# Side-chain substitutions in a minibinder against a ParB N-terminal domain-containing protein

A leucine near the end of a helix marks the binding site on this target, a ParB N-terminal domain-containing protein from Pseudomonadota. It offers a nonpolar patch between a loop with accessible backbone groups and a second helix rich in charged residues.

Target sequence: MTKILTNYSILKLPVSQLRPSEKINVEAARMLAKTIAEKGKWIQPILVENRHRVIMDGHHRHFCATLLGLSFIPCVLLSYGDPNLDVTYWSDSAPVAVDQIIQAGLSGELMKLKTTRHRLQVPLPTCSVDLDDLR

Starting binder, 85 residues: MSDDEEELEKFAKMRQKNAEKLRQLKANGQDELYKRALAIYHFNTLLFLAKSPEEKEDLKSKLKEKKSSFTRKEKINVIGNILFF

All structures and binding outcomes described here were computed, and none was measured.

In the starting model, the binder's first helix ran across that leucine, target Leu67. Its second helix, the following loop and its third helix met the charged helix around target Arg30 and Lys34. Every substitution was made in the binder, each time on the best design so far.

Step 1. Changing glutamine 16 to leucine gave a design predicted to bind worse. From the first helix, the glutamine had hydrogen-bonded to the backbone of target Thr66 and Leu70 and rested against Gly69. Leucine cannot make those bonds, which may have mattered in the starting design, but the variant had no reliable pose to confirm this.

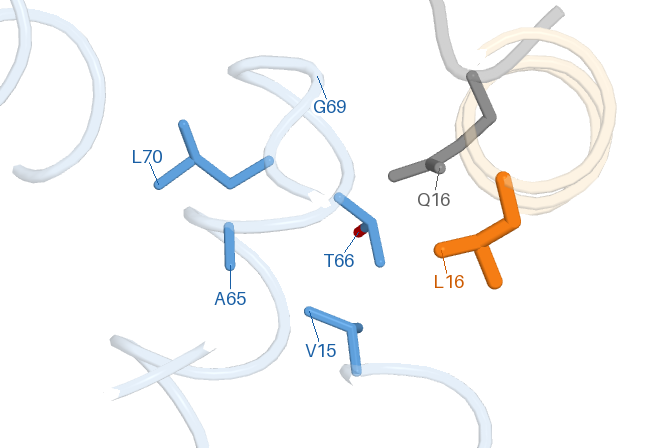
Glutamine 16 to leucine near target Thr66, Gly69 and Leu70, with the old side chain in gray, the new one in orange and target residues in blue. Each close-up shows one of several predicted models, with close polar atoms joined by dashes; the text counts only contacts that most of the models share.

Step 2. Alanine 12 to leucine, together with arginine 23 to asparagine, made predicted binding far worse. Both lay in the first helix, where Ala12 had sat against target Thr66 and Leu67, and Arg23 had hydrogen-bonded to target Ser71 and touched Arg135. The variant could not be placed with confidence. Crowding by the larger leucine and the shorter reach of asparagine were both plausible causes.

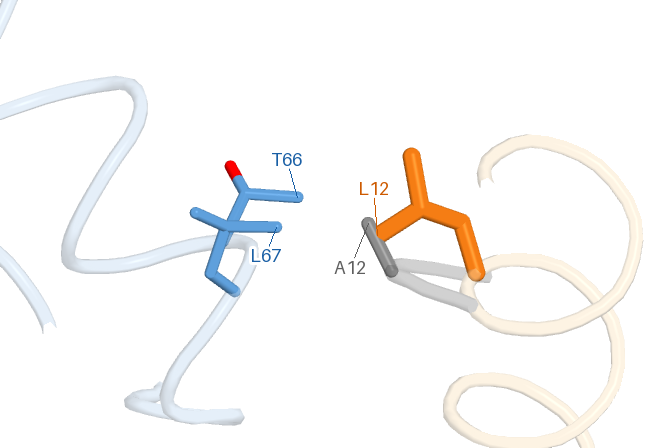
Alanine 12 to leucine beside target Thr66 and Leu67.

Step 3. With glutamine 16 to lysine and tyrosine 34 to glutamate, the design was predicted to bind worse. Lysine replaced the amide that had bonded to the target backbone, while the second-helix tyrosine had only grazed target Arg135. No dependable pose emerged, and the effects of the two new charges could not be separated.

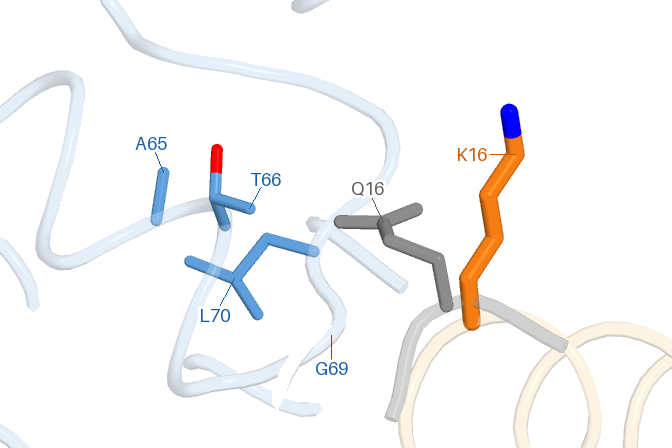
Glutamine 16 to lysine near target Thr66, Gly69 and Leu70.

Step 4. Glutamine 16 to aspartate and leucine 46 to tyrosine produced a variant predicted to bind far worse. Aspartate is shorter than glutamine and cannot donate hydrogen bonds to backbone carbonyls. In the second helix, tyrosine put a large ring where leucine had lightly touched target Ala37 and Glu38. Either could have disturbed the fit, but the new contacts were uncertain.

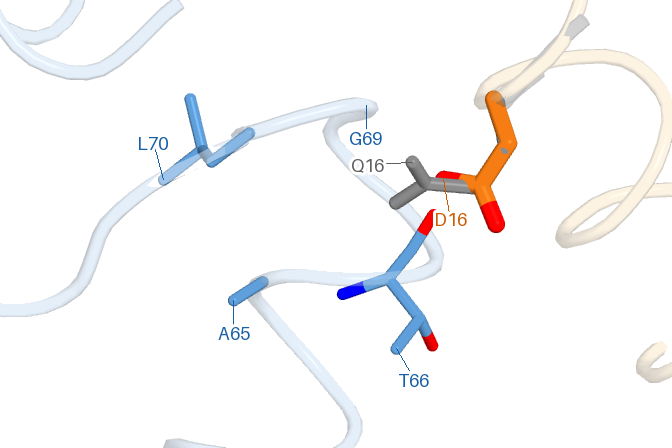
Glutamine 16 to aspartate, overlaid on the earlier pose, with target Thr66, Gly69 and Leu70.

Step 5. Alanine 12 to phenylalanine, threonine 45 to isoleucine and leucine 49 to methionine together left predicted binding far worse. Binder Leu49 had packed against target Arg30, Ala33 and Lys34, and binder Thr45 had skimmed target Ala37 and Leu68. All three replacements were hydrophobic, yet no convincing complex formed. Shape may have been the problem, particularly with a ring replacing the methyl group that faced target Thr66 and Leu67.

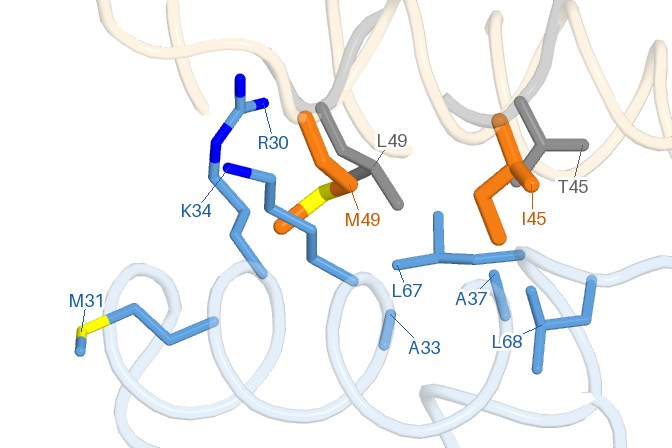
Leucine 49 to methionine and threonine 45 to isoleucine, overlaid on the earlier pose, with target Arg30, Ala33, Lys34, Ala37 and Leu68.

Step 6. A design carrying phenylalanine 48 to glutamine and leucine 49 to aspartate was predicted to bind far worse. The phenylalanine had made only marginal contact with target Arg30. Aspartate might seem suited to target Arg30 and Lys34, but their long carbon stems and the adjacent Ala33 also form a surface for nonpolar packing. Losing that packing was a possible explanation, although the pose remained unresolved.

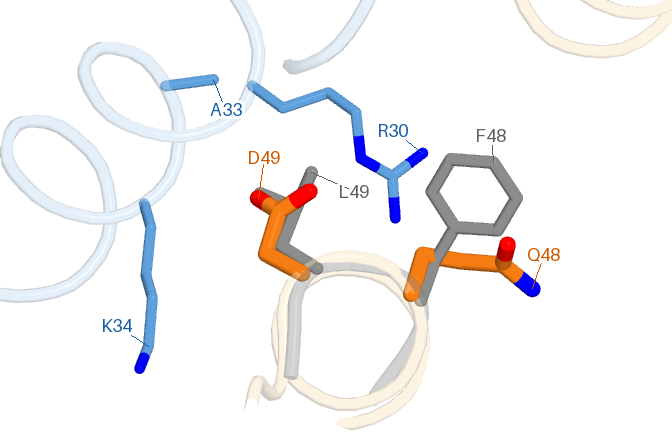
Leucine 49 to aspartate and phenylalanine 48 to glutamine, overlaid on the earlier pose, with target Arg30, Ala33 and Lys34.

Step 7. Predicted binding was far worse after alanine 12 to tyrosine and arginine 23 to threonine. Tyrosine probably needed more room than target Thr66 and Leu67 allowed, and threonine was unlikely to reach target Ser71 as arginine had. There was no trustworthy pose in which to check either idea.

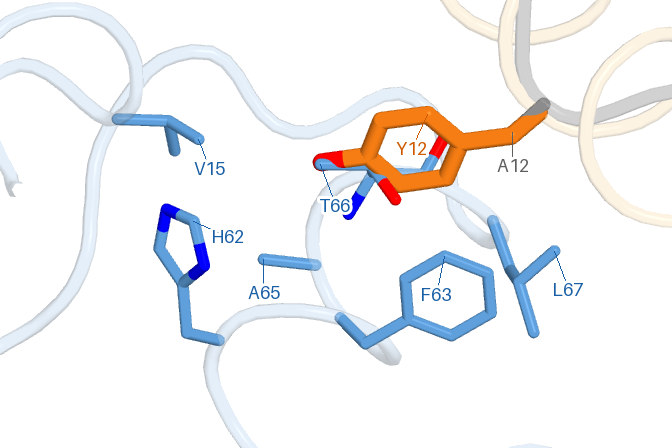
Alanine 12 to tyrosine, overlaid on the earlier pose, with target Phe63, Thr66 and Leu67.

Step 8. Alanine 12 to threonine, made alone, gave a design predicted to bind far worse. Even this modest enlargement against target Thr66 and Leu67 left the binder without a well-defined placement. Threonine branches close to the backbone and suits helices less well than alanine. Taken with the leucine, phenylalanine and tyrosine variants, the result suggested that this position needed a very small side chain.

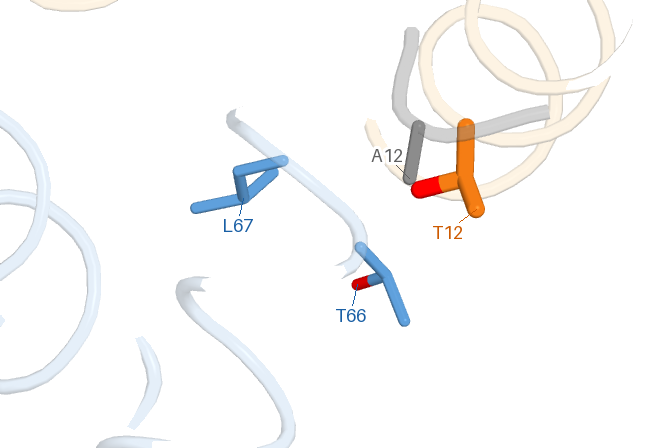
Alanine 12 to threonine beside target Thr66 and Leu67.

Step 9. Combining phenylalanine 48 to tyrosine with glutamate 55 to lysine made modelled binding far worse. The glutamate, in the third helix, had formed a salt bridge with target Lys34 while lying close to the like-charged Glu38. Reversing its charge could have relieved one repulsion, but would also have turned the salt bridge into another. The pose was uncertain, and an effect of the added hydroxyl at position 48 could not be excluded.

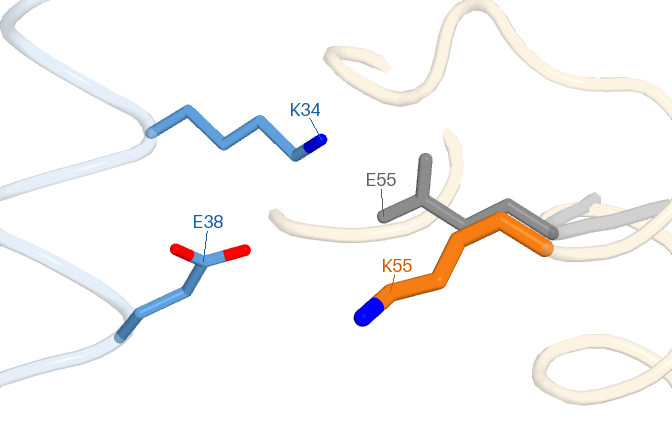
Glutamate 55 to lysine, overlaid on the earlier pose, with target Lys34 and Glu38.

Step 10. The single substitution of leucine 8 to phenylalanine was predicted to make the design bind far worse. This first-helix leucine had nestled among target Arg30, Phe63 and Leu67, bridging the two target helices. The variant found no reliable placement, perhaps because a rigid, flat ring fitted that space poorly despite being hydrophobic.

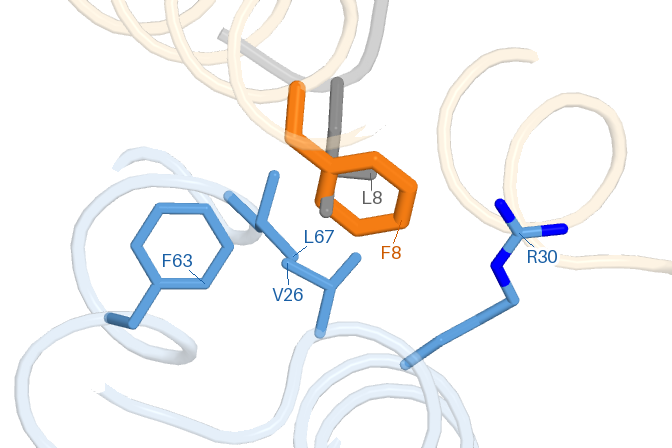
Leucine 8 to phenylalanine among target Val26, Arg30, Phe63 and Leu67.

Step 11. Arginine 15 to leucine, alanine 19 to glutamine and leucine 49 to glutamate yielded far worse predicted binding. The arginine had lain against target Leu67 and hydrogen-bonded to its backbone, and the alanine had touched target Gly69. The substitutions removed a hydrogen-bond donor, added bulk beside the target loop and put a charge at a packing position. With no credible pose, none could be singled out.

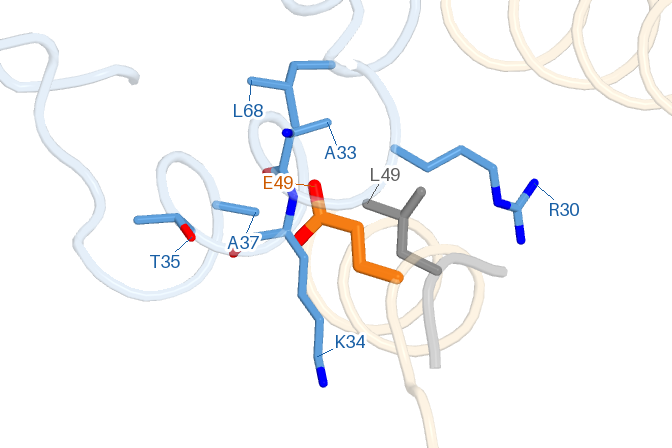
Leucine 49 to glutamate, overlaid on the earlier pose, with target Arg30, Ala33 and Lys34.

Step 12. With arginine 15 to asparagine and serine 61 to alanine, the design was predicted to bind far better and became the best design so far. Asparagine kept the hydrogen bond to the backbone of target Leu67, though not arginine's packing on that residue. Position 61, in the third helix, had no persistent target contact before or after. Elsewhere, binder Ala12 lost contact with target Thr66, and binder Leu49 with target Arg30, so the contacts alone did not explain the gain. A short, neutral donor may have made the bond at less cost in flexibility, or alanine may have steadied its helix.

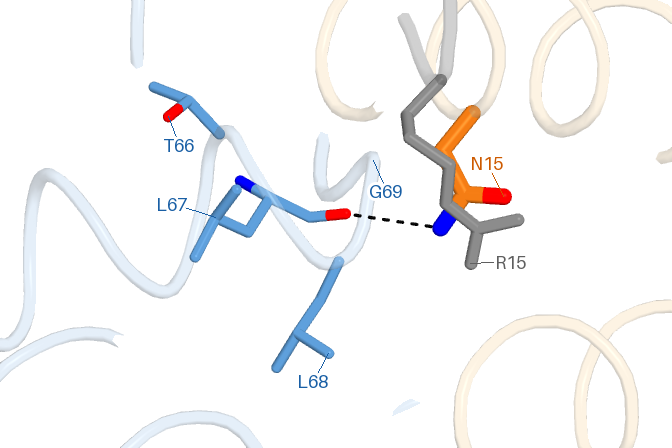
Arginine 15 to asparagine beside target Thr66, Leu67, Leu68 and Gly69.

Step 13. Leucine 49 to phenylalanine and glutamate 55 to alanine gave a variant predicted to bind far worse. The ring kept leucine's contacts with target Ala33 and Lys34 and added Arg30 and Leu67, while binder Phe48 also settled against target Arg30. However, alanine gave up the salt bridge to target Lys34, and binder Lys51 lost its bridge to target Glu27. The broader packing apparently did not compensate, or was itself a strained fit.

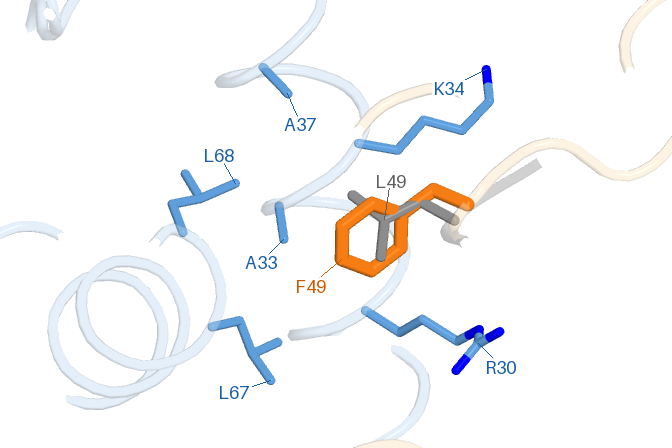
Leucine 49 to phenylalanine among target Arg30, Ala33, Lys34 and Leu67.

Step 14. Changing glutamine 16 to tyrosine left predicted binding about the same, and the substitution was not kept. By now the glutamine hydrogen-bonded only to the backbone of target Thr66. Tyrosine exchanged that bond for packing against target Gly69, and binder Leu8 lost contact with target Arg30. The ring may have repaid the lost bond, or position 16 may have mattered less than it had at the start.

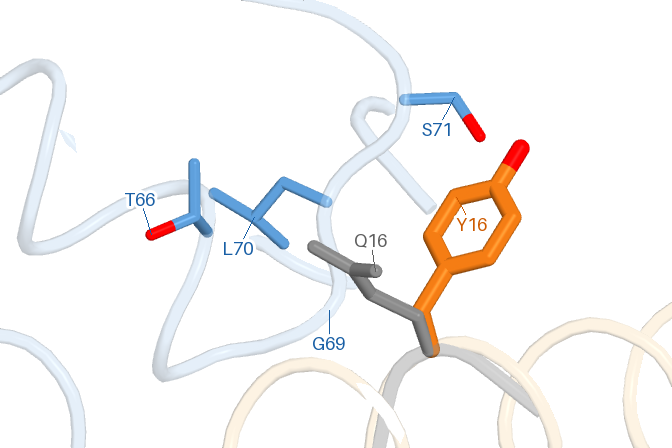
Glutamine 16 to tyrosine near target Thr66, Gly69, Leu70 and Ser71.

Step 15. Lysine 51 to tryptophan made no appreciable difference to predicted binding, so lysine stayed. This loop residue traded a salt bridge with target Glu27 for packing against target Met31 and Lys34. Two very different side chains thus served about equally, suggesting that this salt bridge was replaceable.

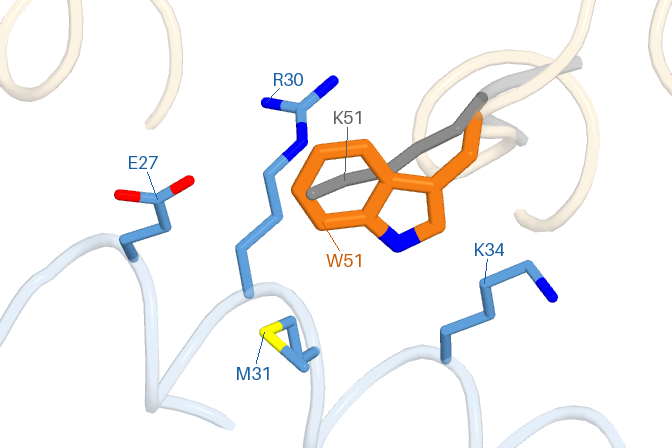
Lysine 51 to tryptophan near target Glu27, Met31 and Lys34.

Step 16. A variant with glutamine 16 to glutamate, leucine 49 to methionine and glutamate 55 to glutamine was predicted to bind far worse. Although similar in size, the replacements removed the donor to the backbone of target Thr66, changed the shape facing target Ala33 and neutralized the partner of target Lys34. No reliable pose was obtained. All three variants lacking binder Glu55 had fared badly, but each carried other substitutions too.

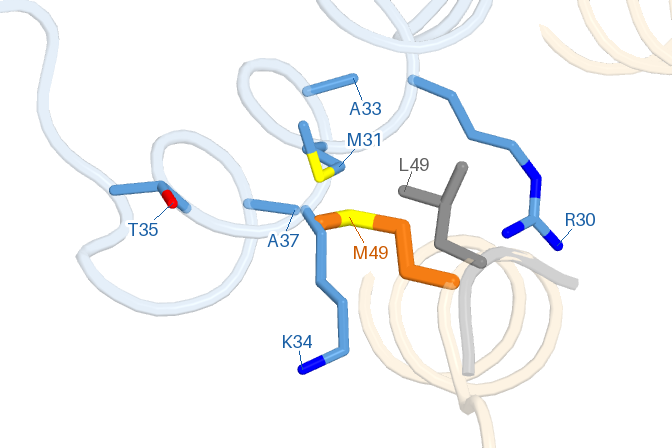
Leucine 49 to methionine, overlaid on the earlier pose, with target Arg30, Ala33 and Lys34.

Step 17. After tyrosine 34 to arginine, the design was predicted to bind better, and the substitution was carried forward. The tyrosine had only brushed target Asp132, whereas the long, positively charged arginine formed a salt bridge with it, the likeliest source of the gain. Contacts along the first helix also shifted. Binder Phe11 and Asn15 gained packing against target Leu67 and Leu68, respectively, while binder Leu8, Ala19 and Arg23 lost theirs with target Val26, Gly69 and Arg135.

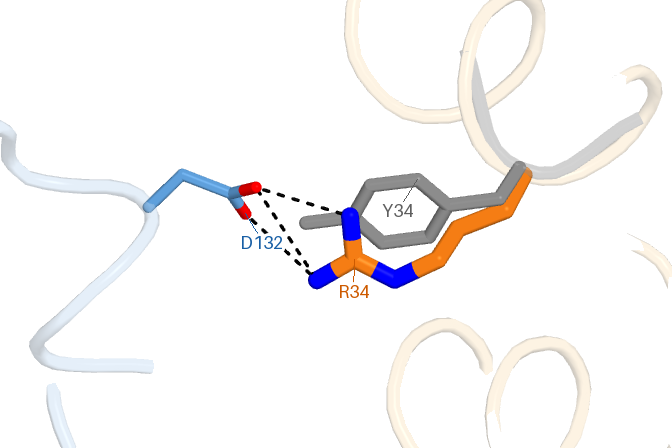
Tyrosine 34 to arginine beside target Asp132.

Step 18. Phenylalanine 11 to valine, phenylalanine 48 to methionine and alanine 50 to serine together improved predicted binding, and all three were kept. Valine touched target Leu67 more lightly than the ring had. Position 48 lost a backbone hydrogen bond with target Arg30 and made no lasting contact, while the loop serine merely grazed target Arg30 and Lys34. Binder Leu49 now made a backbone hydrogen bond with target Arg30, and binder Lys51 packed against the same residue. Removing two rings may have let the binder settle around this arginine, but no substitution was tested alone.

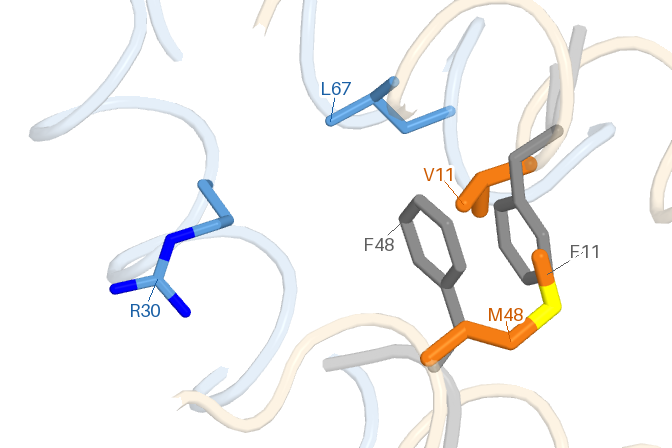
Phenylalanine 11 to valine and phenylalanine 48 to methionine, with target Arg30 and Leu67.

Step 19. Leucine 8 to asparagine, valine 11 to glutamate and serine 50 to tryptophan gave a design predicted to bind far worse. Asparagine hydrogen-bonded to target Arg30 and touched Phe63 and Leu67, glutamate formed a salt bridge with target Arg30, and tryptophan lay against target Lys34. Meanwhile, binder Leu49 and Lys51 lost their contacts with target Arg30, and binder Glu5 left target Val26. The new polar partners may have drawn the arginine out of a better arrangement, and an amide probably suited the nonpolar patch less well than leucine.

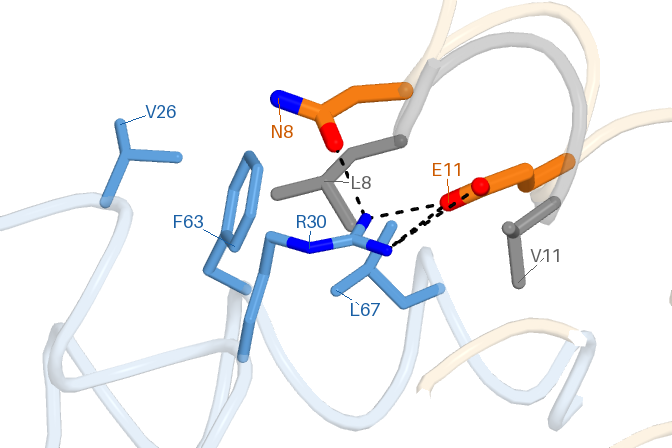
Leucine 8 to asparagine and valine 11 to glutamate, with target Val26, Arg30, Phe63 and Leu67.

The best design overall came from step 18. It had a confidently modelled interface and was predicted to bind far better than the start. It carried phenylalanine 11 to valine, arginine 15 to asparagine, tyrosine 34 to arginine, phenylalanine 48 to methionine, alanine 50 to serine and serine 61 to alanine.

Final sequence: MSDDEEELEKVAKMNQKNAEKLRQLKANGQDELRKRALAIYHFNTLLMLSKSPEEKEDLKAKLKEKKSSFTRKEKINVIGNILFF

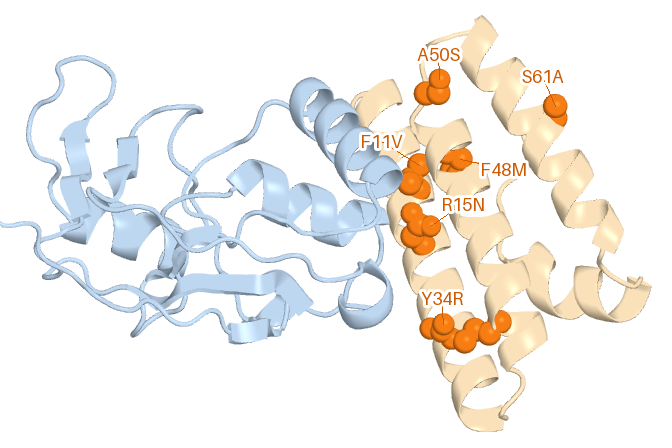
The whole final complex, with the target in pale blue, the binder in pale orange and the side chains that differ from the start as orange spheres.

Around target Leu67, the predictions favored a closely fitting first helix, with leucine at binder position 8, a very small side chain at 12 and a hydrogen-bond donor such as asparagine at 15. Along the target's charged helix, they favored keeping binder Leu49 against target Ala33 and Lys34, binder Leu46 against target Ala37 and Glu38, and an acidic residue at binder position 55 to pair with target Lys34. The evidence for positions 15, 46, 49 and 55 came only from combined substitutions, whereas a single substitution supported arginine at binder position 34, opposite target Asp132.

Binder positions 16 and 51 accepted aromatic side chains once Asn15 and Ala61 were present, without predicted gain. The predictions argued most directly against enlarging binder Ala12 or placing a ring at position 8, and less directly against replacing Leu49 or removing the charge of Glu55. Overall, they favored compact nonpolar packing flanked by well-placed salt bridges over simply adding bulk or contacts.